The starting design was a 64-residue minibinder that laid its third strand along a strand of its target, a bacterial macro domain-containing protein.

Target sequence: MSHANNIHLDLIIKCCLPTELEAQAIVIPTSSQGYMSQGTGALIKSLVGDEIEKEILEIAPLAIGSAAVTSVGNLEMFRKAIHVPNRLMDASPARIEHIRQSVRAGLVAAKMQGFESIVIPGPGPCANHISKKEIARAIIDEIRNFRESPPETVYLVDTNEIIVRNLEGFAFPQK

Starting binder sequence: MTPEEEREQHRQEALQMRDRYIARYGNDPDRIIDIELDGTVLILYYRNAAGDEIEIYITDVELN

This is the structural model for those sequences.
């Protein structure tokens, strides 16, 4: 179990698919339009079908900075999904500011729901134009800056080894 | 202020935030079945066509 002395929760960083972990909630980066078309959203949709996406599309648009909580269909490793927009249009590239907002929105929703554990994946292909180091710094900064009652355990996951190494470096700095 | 007066003030603030959100984003107001303000977090309760309730938490939107 990895700990950060200046992070006020248990932060566990893994290079894996988010579905390889078990937690009360899975955070799903999406667009304001609500499509589960890429990254973690596409992965979840491939496992459970269209029902979650249909739920989100009926309540879209979702403001950047908001979070919507839905079921996870029949997945066994999670209880709920937290949909967090990181871009306005489905095909748009993400902006680093919106990635920051989406991480914070996920933490707020976890607090409001009383989740003790959540999985936060990287932002997905919409962020491919942003350096992996900048993405990792943004994620760790938002976790550090979250002063409210966060989940006791947060899993940060990505399949990209460079993002994971940078997450570990920012979370657990050493001389 | 009494607890009842505080609840009413919070409800009125939540209604104002809801109205600004709908005006800005164009969501269907008929699907919003309840609202709540918890601190600075606006909670919208939406009902989908299947009858499931979805909670939306709003914190980083300029609604004031």
């Amino acid at each position: 179990m990895s700990h950060a002395n200046n992070i006020h929760l248990d932060l566990i960083i893994k290079c894996c698919l988010p579905t390889e972990l078990e937690a009360q909630a899975i955070v799903i980066p999406t667009s304001s339009q609500g499509y589960m078309s890429q990254g973690t959203g596409a992965l979840i949709k491939s496992l459970v079908g269209d029902e979650i996406e249909k739920e989100i599309l009926e309540i879209a648009p979702l403001a950047i900075g908001s979070a919507a909580v839905t079921s996870v269909g029949n997945l066994e490793m999670f209880r709920k999904a937290i949909h967090v927009p990181n871009r306005l249009m489905d095909a748009s590239p993400a902006r680093i500011e919106h990635i920051r907002q989406s991480v914070r929105a996920g933490l707020v929703a976890a607090k409001m729901q009383g989740f003790e554990s959540i999985v936060i994946p990287g932002p997905g292909p919409c962020a491919n134009h942003i350096s992996k180091k900048e993405i990792a710094r943004a994620i760790i900064d938002e976790i550090r800056n979250f002063r409210e009652s966060p989940p006791e355990t947060v899993y940060l996951v990505d399949t990209n080894e460079i993002i994971v190494r940078n997450l570990e470096g920012f979370a657990f700095p050493q001389k | 202020m009494t607890p009842e007066e505080e609840r009413e003030q919070h409800r009125q603030e939540a209604l104002q935030m809801r109205d600004r959100y709908i005006a800005r984003y164009g969501n269907d107001p008929d699907r919003i079945i309840d609202i709540e303000l918890d601190g600075t977090v606006l909670i919208l309760y939406y009902r989908n066509a299947a009858g499931d309730e979805i909670e939306i938490y709003i914190t980083d939107v300029e609604l004031n």

Binder Glu55 and Tyr57 paired through their backbones with target Val69 and Ala67. The binder's sheet covered the target helix bearing Val108 and Met112, while its first helix reached the target loop around Ala63. All structures and outcomes here were computed, with each verdict resting on a prediction of the interface rather than an experiment. Each variant was compared with the baseline, the best design up to that point, and edits always name binder residues.

The first variant, Asn48Glu, Ala49Ile and Tyr57Trp, was predicted to weaken binding greatly. It could not be placed reliably on the target. Binder Tyr57 had nestled against target Val69, Ala109, Met112 and Gln113, where tryptophan may have been too bulky. The new glutamate could also have been repelled by target Glu55 and Glu58.

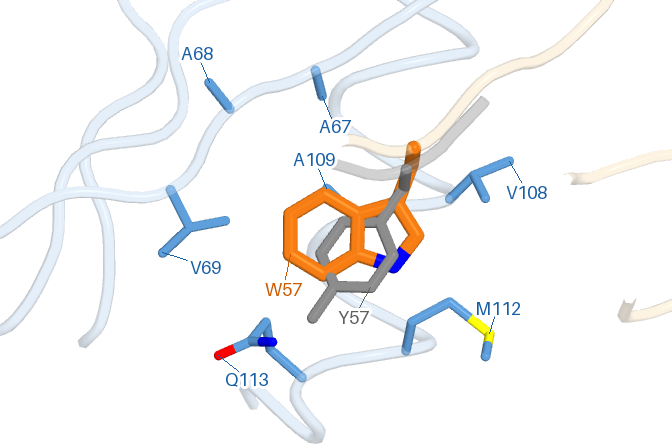
Tyr57Trp beside target Val69, Ala109, Met112 and Gln113, with the old side chain gray, the new one orange and target residues blue. Here and below, any dashes link polar atoms that lie close in one sampled model; the text counts only contacts that most of the models share.

With Ile54Leu, Ile56Leu and Ile58Val, predicted affinity stayed about level. Binder Leu54 kept target Glu55 and Ile59 but lost Thr70, and binder Leu56 moved from target Ile59 and Leu62 toward Ser66 and Ala67. These similar hydrophobic residues apparently traded contacts without net gain.

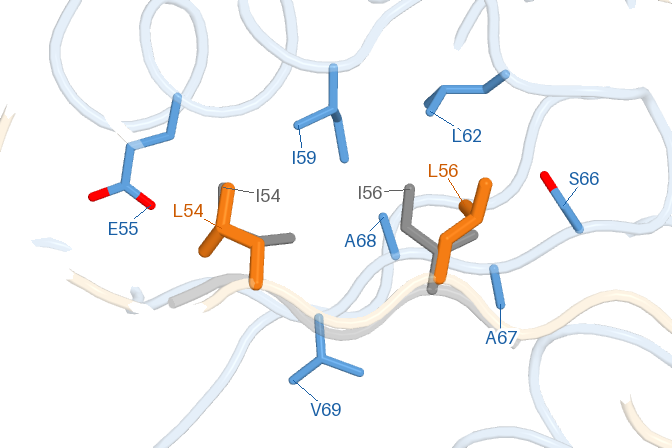
Ile56Leu and Ile54Leu near target Glu55, Ile59, Leu62 and Ala68.

Glu55Ala, made alone, was predicted to strengthen binding and became the baseline. The binder's glutamate had hydrogen-bonded to target Gln113; alanine gave that up but kept the backbone pairing with target Val69. A long, charged side chain may have cost more to confine at the paired strand than its hydrogen bond repaid.

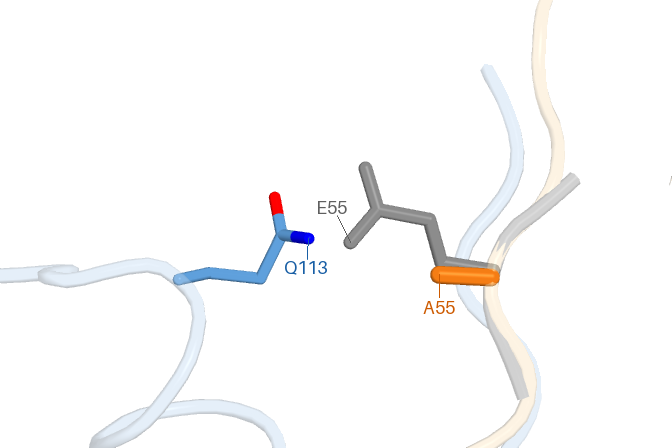
Glu55Ala beside target Gln113.

Tyr21Phe, Asp34Glu and Asp38Glu together raised predicted affinity sharply, and all were carried forward. The binder shifted its pose. Its Tyr21 had hydrogen-bonded to the backbone of target Ala63, whereas Phe21 had no lasting contact. Binder Met17 now lay against target Leu62 and Ala63, and binder Arg20 bonded to the backbone of target Pro61. Position 34 stayed clear of the target, and Glu38 only grazed target Met112. Losing the hydroxyl may have let the helix resettle, though no edit was tested separately.

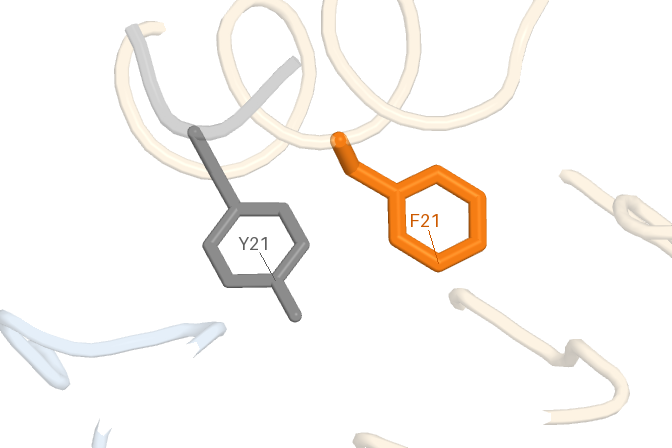
Tyr21Phe, with the old binder laid onto the new pose and no target residue close enough to draw.

Predicted affinity rose with Arg31Gly, Glu36Ala and Glu53Asp, which joined the baseline. Binder Glu53 had only brushed target Val69 and Lys80, but the shorter aspartate formed a salt bridge with that lysine. Positions 31 and 36 made no stable contact before or after. The bridge may have helped, but its share could not be separated from the other edits.

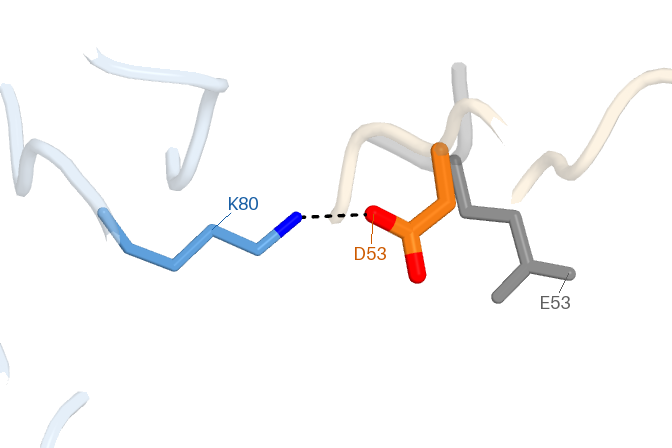
Glu53Asp beside target Lys80.

Arg20Asp, Phe21Asp and Ala55Lys brought a steep fall in predicted affinity, leaving no dependable pose. Binder Arg20 had been donating hydrogen bonds to the backbone of target Ile59, Ala60 and Pro61, which an aspartate side chain cannot do. The variant also put a charge near hydrophobic target Ile59 and a long side chain back at binder position 55. Any of these could have contributed.

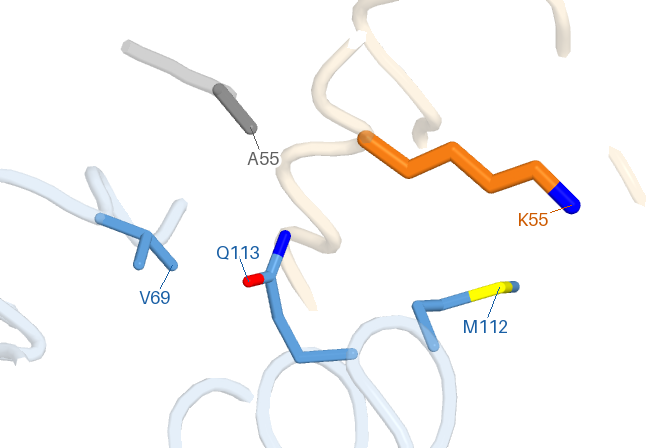
Ala55Lys, laid onto the earlier design's pose, near target Val69, Met112 and Gln113.

The combination of Ile54Phe, Ala55Leu and Asp60Tyr was predicted to weaken binding. Binder Phe54 extended its contacts from target Thr70 to Glu55, Ile56 and Ile59, while binder Leu55 kept the strand pairing. Tyr60 replaced the salt bridge to target Arg104 with a hydrogen bond and packing. The contacts offered no clear cause, though the added bulk may have fitted poorly.

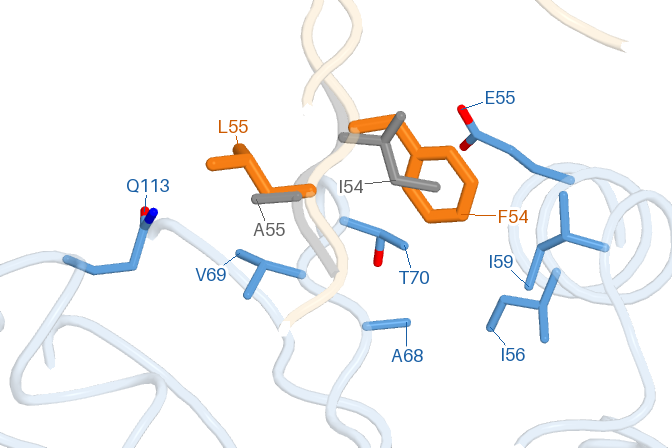
Ile54Phe and Ala55Leu near target Glu55, Ile56, Ile59, Val69 and Thr70.

Asp53Ser, Ala55Ser and Ile56Tyr left predicted affinity essentially unchanged. Binder Ser53 lost the salt bridge to target Lys80, and Ser55 stayed paired with target Val69. Tyr56 kept target Ile59 and Ala68 and also reached Leu62. Either the bridge mattered little or the new packing made up for it.

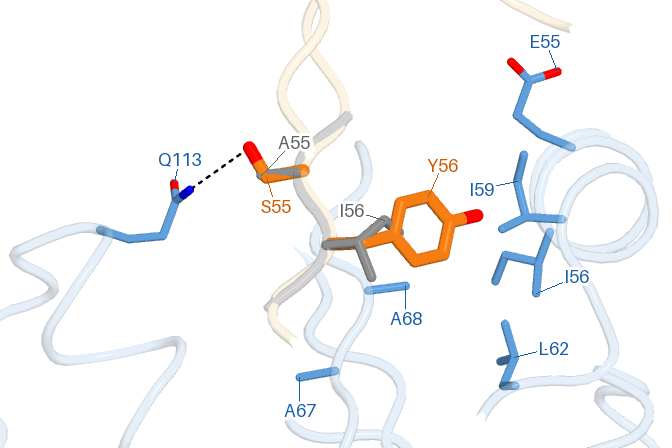
Ile56Tyr and Ala55Ser near target Ile59, Leu62, Ala68 and Gln113.

The variant with Asp30Asn, Val41Ile and Ala49Asp was predicted to bind about as well as the baseline. Binder Ile41 rested on target Val108 and Met112 just as valine had, so this hydrophobic patch seemed to accept an extra carbon without rewarding it. Both loop positions remained off the interface.

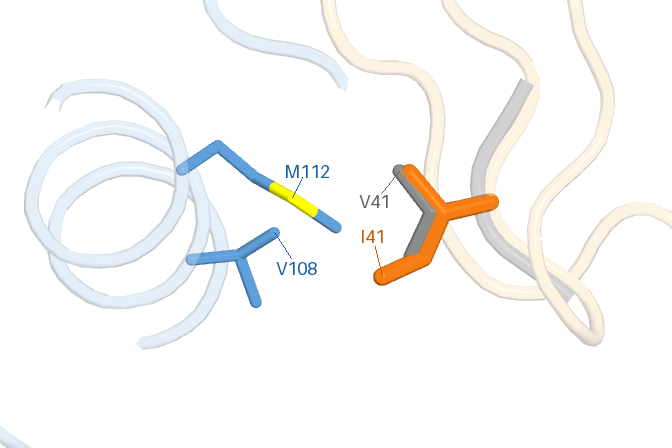
Val41Ile against target Val108 and Met112.

For Ala36Glu, Ile43Leu and Ala50Asp, predicted affinity held steady. Binder positions 36 and 50 had no lasting target contact in either form, and Leu43 lost isoleucine's faint touch on target Met112. That methionine now met binder Glu38 instead of Val41, a small rearrangement at no apparent cost.

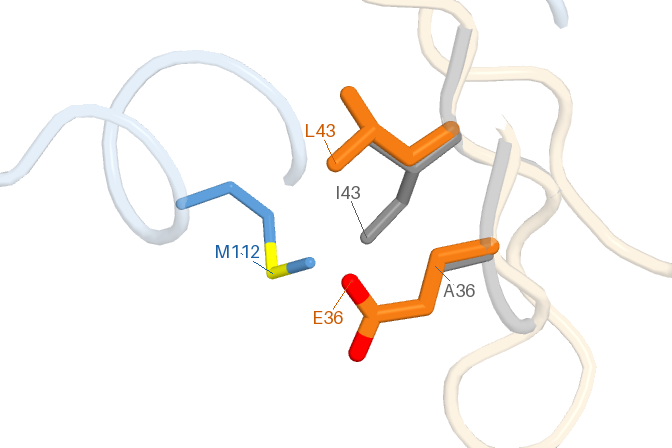
Ile43Leu and Ala36Glu, shown with target Met112.

Met17Arg, Glu38Asp and Thr59Ile were predicted to weaken binding severely. Binder Met17 had covered target Leu62, Ala63 and Ser66; arginine went instead to target Pro61, and binder Arg20 lost its bonds to the backbone of target Ile59 and Pro61. Binder Ile59 packed more widely, reaching target Arg104 and Ala105, but lacked threonine's side-chain hydrogen bond to target Gly65. Asp38 settled against target Met112. The extra packing apparently could not replace what was lost along the target loop.

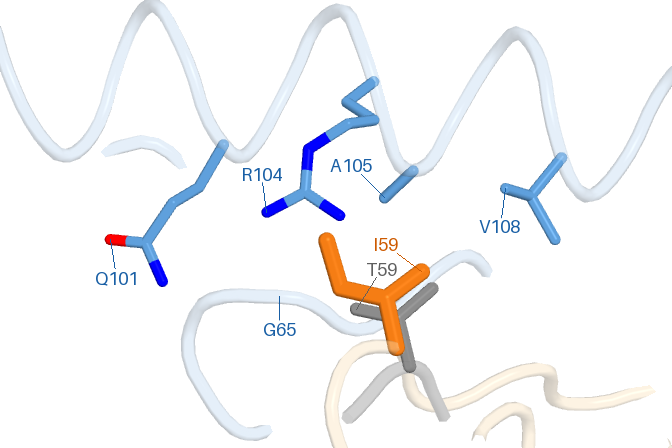
Thr59Ile among target Gly65, Arg104, Ala105 and Val108.

Predicted affinity fell with the single edit Val41Ala. Valine had filled the space against target Val108 and Met112, whereas alanine scarcely reached the methionine. Given that isoleucine had been tolerated, this patch seemed to need a hydrophobic side chain of at least valine's size.

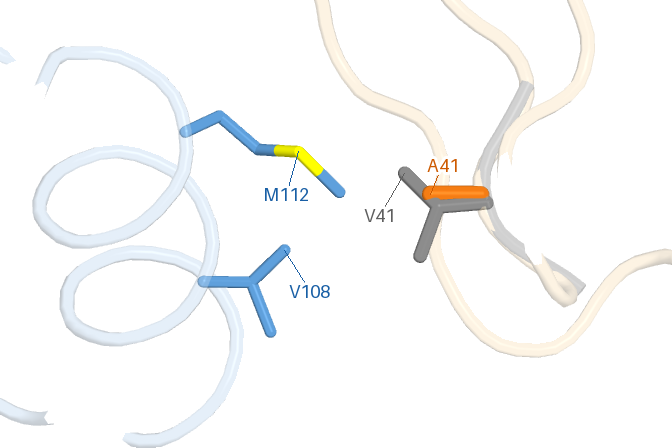
Val41Ala facing target Val108 and Met112.

Combining Arg20Trp, Tyr57His and Thr59Ala lowered predicted affinity drastically. No reliable placement emerged. The edits removed the arginine that held the backbone of target Ile59 to Pro61, the hydroxyl that bonded to target Gly65, and the tyrosine that lay on target Ala109 and Met112. Histidine, being smaller and more polar, probably suited that surface less well, but the blame could not be divided.

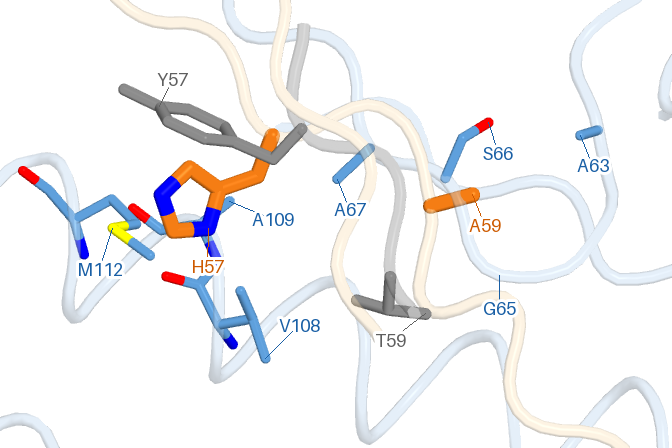
Tyr57His and Thr59Ala, laid onto the earlier design's pose, near target Gly65, Ala67, Val108, Ala109 and Met112.

Asp60Asn on its own made no appreciable difference to predicted affinity. The binder's salt bridge with target Arg104 dwindled to a glancing contact. This charge pair therefore seemed to contribute little, as is common where water can reach both partners.

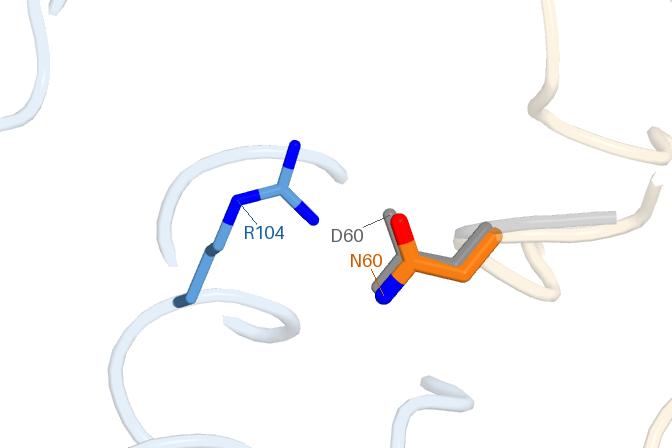
Asp60Asn beside target Arg104.

A variant carrying Glu13Thr, Tyr57Phe and Ile58Met was predicted to weaken binding substantially. Binder Phe57 kept the ring's packing and the backbone pairing but lost the hydrogen bond to target Gln113. Met58 reached target Ala63 as well as Ser66, and position 13 still only skimmed target Ala63. The missing hydroxyl was a plausible cause, although the methionine might also have disturbed the fit.

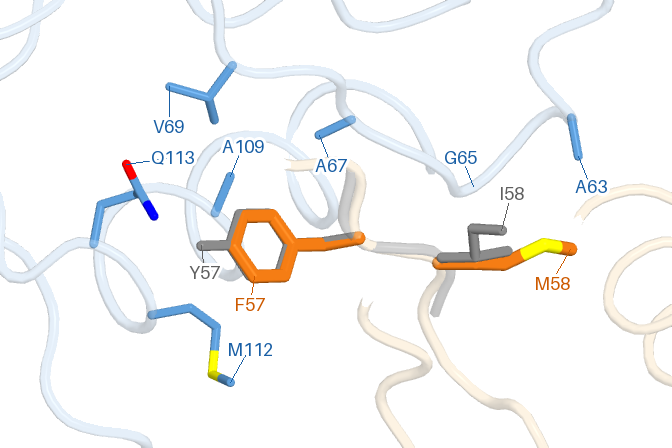
Tyr57Phe and Ile58Met near target Ala63, Val69, Ala109, Met112 and Gln113.

Under Ile43Leu, Tyr45His and Asp53Glu, predicted affinity dropped. Restoring glutamate at binder position 53 broke the salt bridge with target Lys80, and binder Asp52 came close to the like-charged target Glu55. Neither Leu43 nor His45 held a target contact. Since Leu43 and the loss of the bridge had each appeared in neutral variants, the longer glutamate or an indirect effect of His45 may have been responsible.

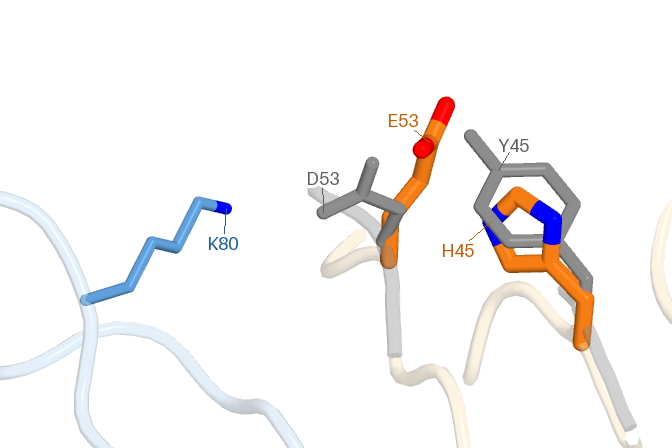
Asp53Glu and Tyr45His, shown with target Lys80.

Arg20Val, Phe21Leu and Tyr57Leu produced a large fall in predicted affinity. Binder Val20 could not supply arginine's hydrogen bonds to the target loop. Leu57 kept its backbone pairing and its contact with target Ala109 and Met112 but no longer reached Val69 or Gln113. Leu21 gained packing on target Ile59, which seemingly did not offset those losses.

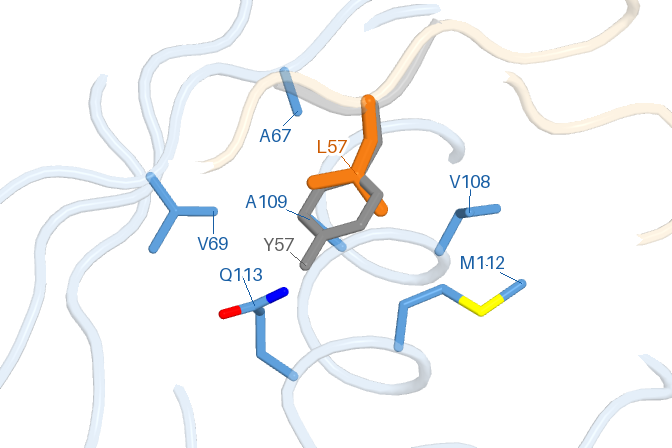
Tyr57Leu near target Ala67, Val69, Ala109, Met112 and Gln113.

The best design overall carried Tyr21Phe, Arg31Gly, Asp34Glu, Glu36Ala, Asp38Glu, Glu53Asp and Glu55Ala. It was predicted to bind far more strongly than the starting design, with a confidently modelled interface.

Final binder sequence: MTPEEEREQHRQEALQMRDRFIARYGNDPDGIIEIALEGTVLILYYRNAAGDDIAIYITDVELN

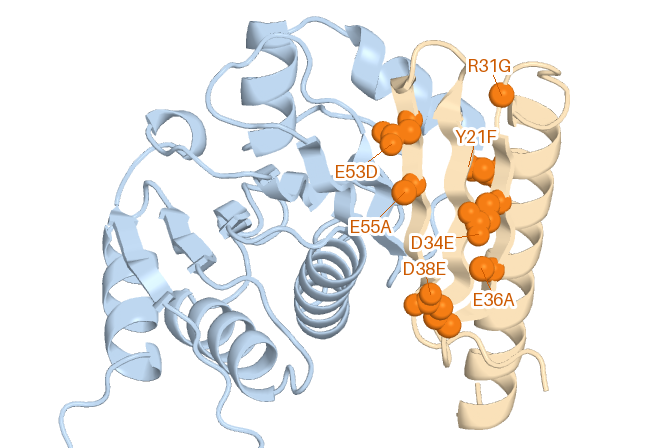
The whole final complex, with the target pale blue, the binder pale orange and side chains that differ from the start as orange spheres.

The predictions favored a binder that paired its backbone at positions 55, 57 and 59 with target Val69, Ala67 and Gly65. Along that strand they preferred a small residue at 55, with alanine beating glutamate and serine tolerated. They also favored tyrosine at 57, with its ring on target Val69, Ala109 and Met112 and its hydroxyl at Gln113. Binder position 41 needed valine or isoleucine against target Val108 and Met112, while positions 54 and 56 accepted some variety in hydrophobic packing.

Along the target loop, the favored arrangement had binder Met17 on target Leu62 and Ala63, binder Arg20 bonding to the backbone of target Ile59 to Pro61, and the hydroxyl of binder Thr59 at target Gly65. Every variant that replaced one of these or Tyr57 was predicted to bind far more weakly, although none of those edits was made alone. Salt bridges seemed secondary: the one to target Arg104 was dispensable, and the one to target Lys80 could be lost in a neutral variant. The predictions argued against shrinking binder position 41, putting long side chains at 55, and trading hydrogen bonds to the target's backbone or Gln113 for extra hydrophobic bulk.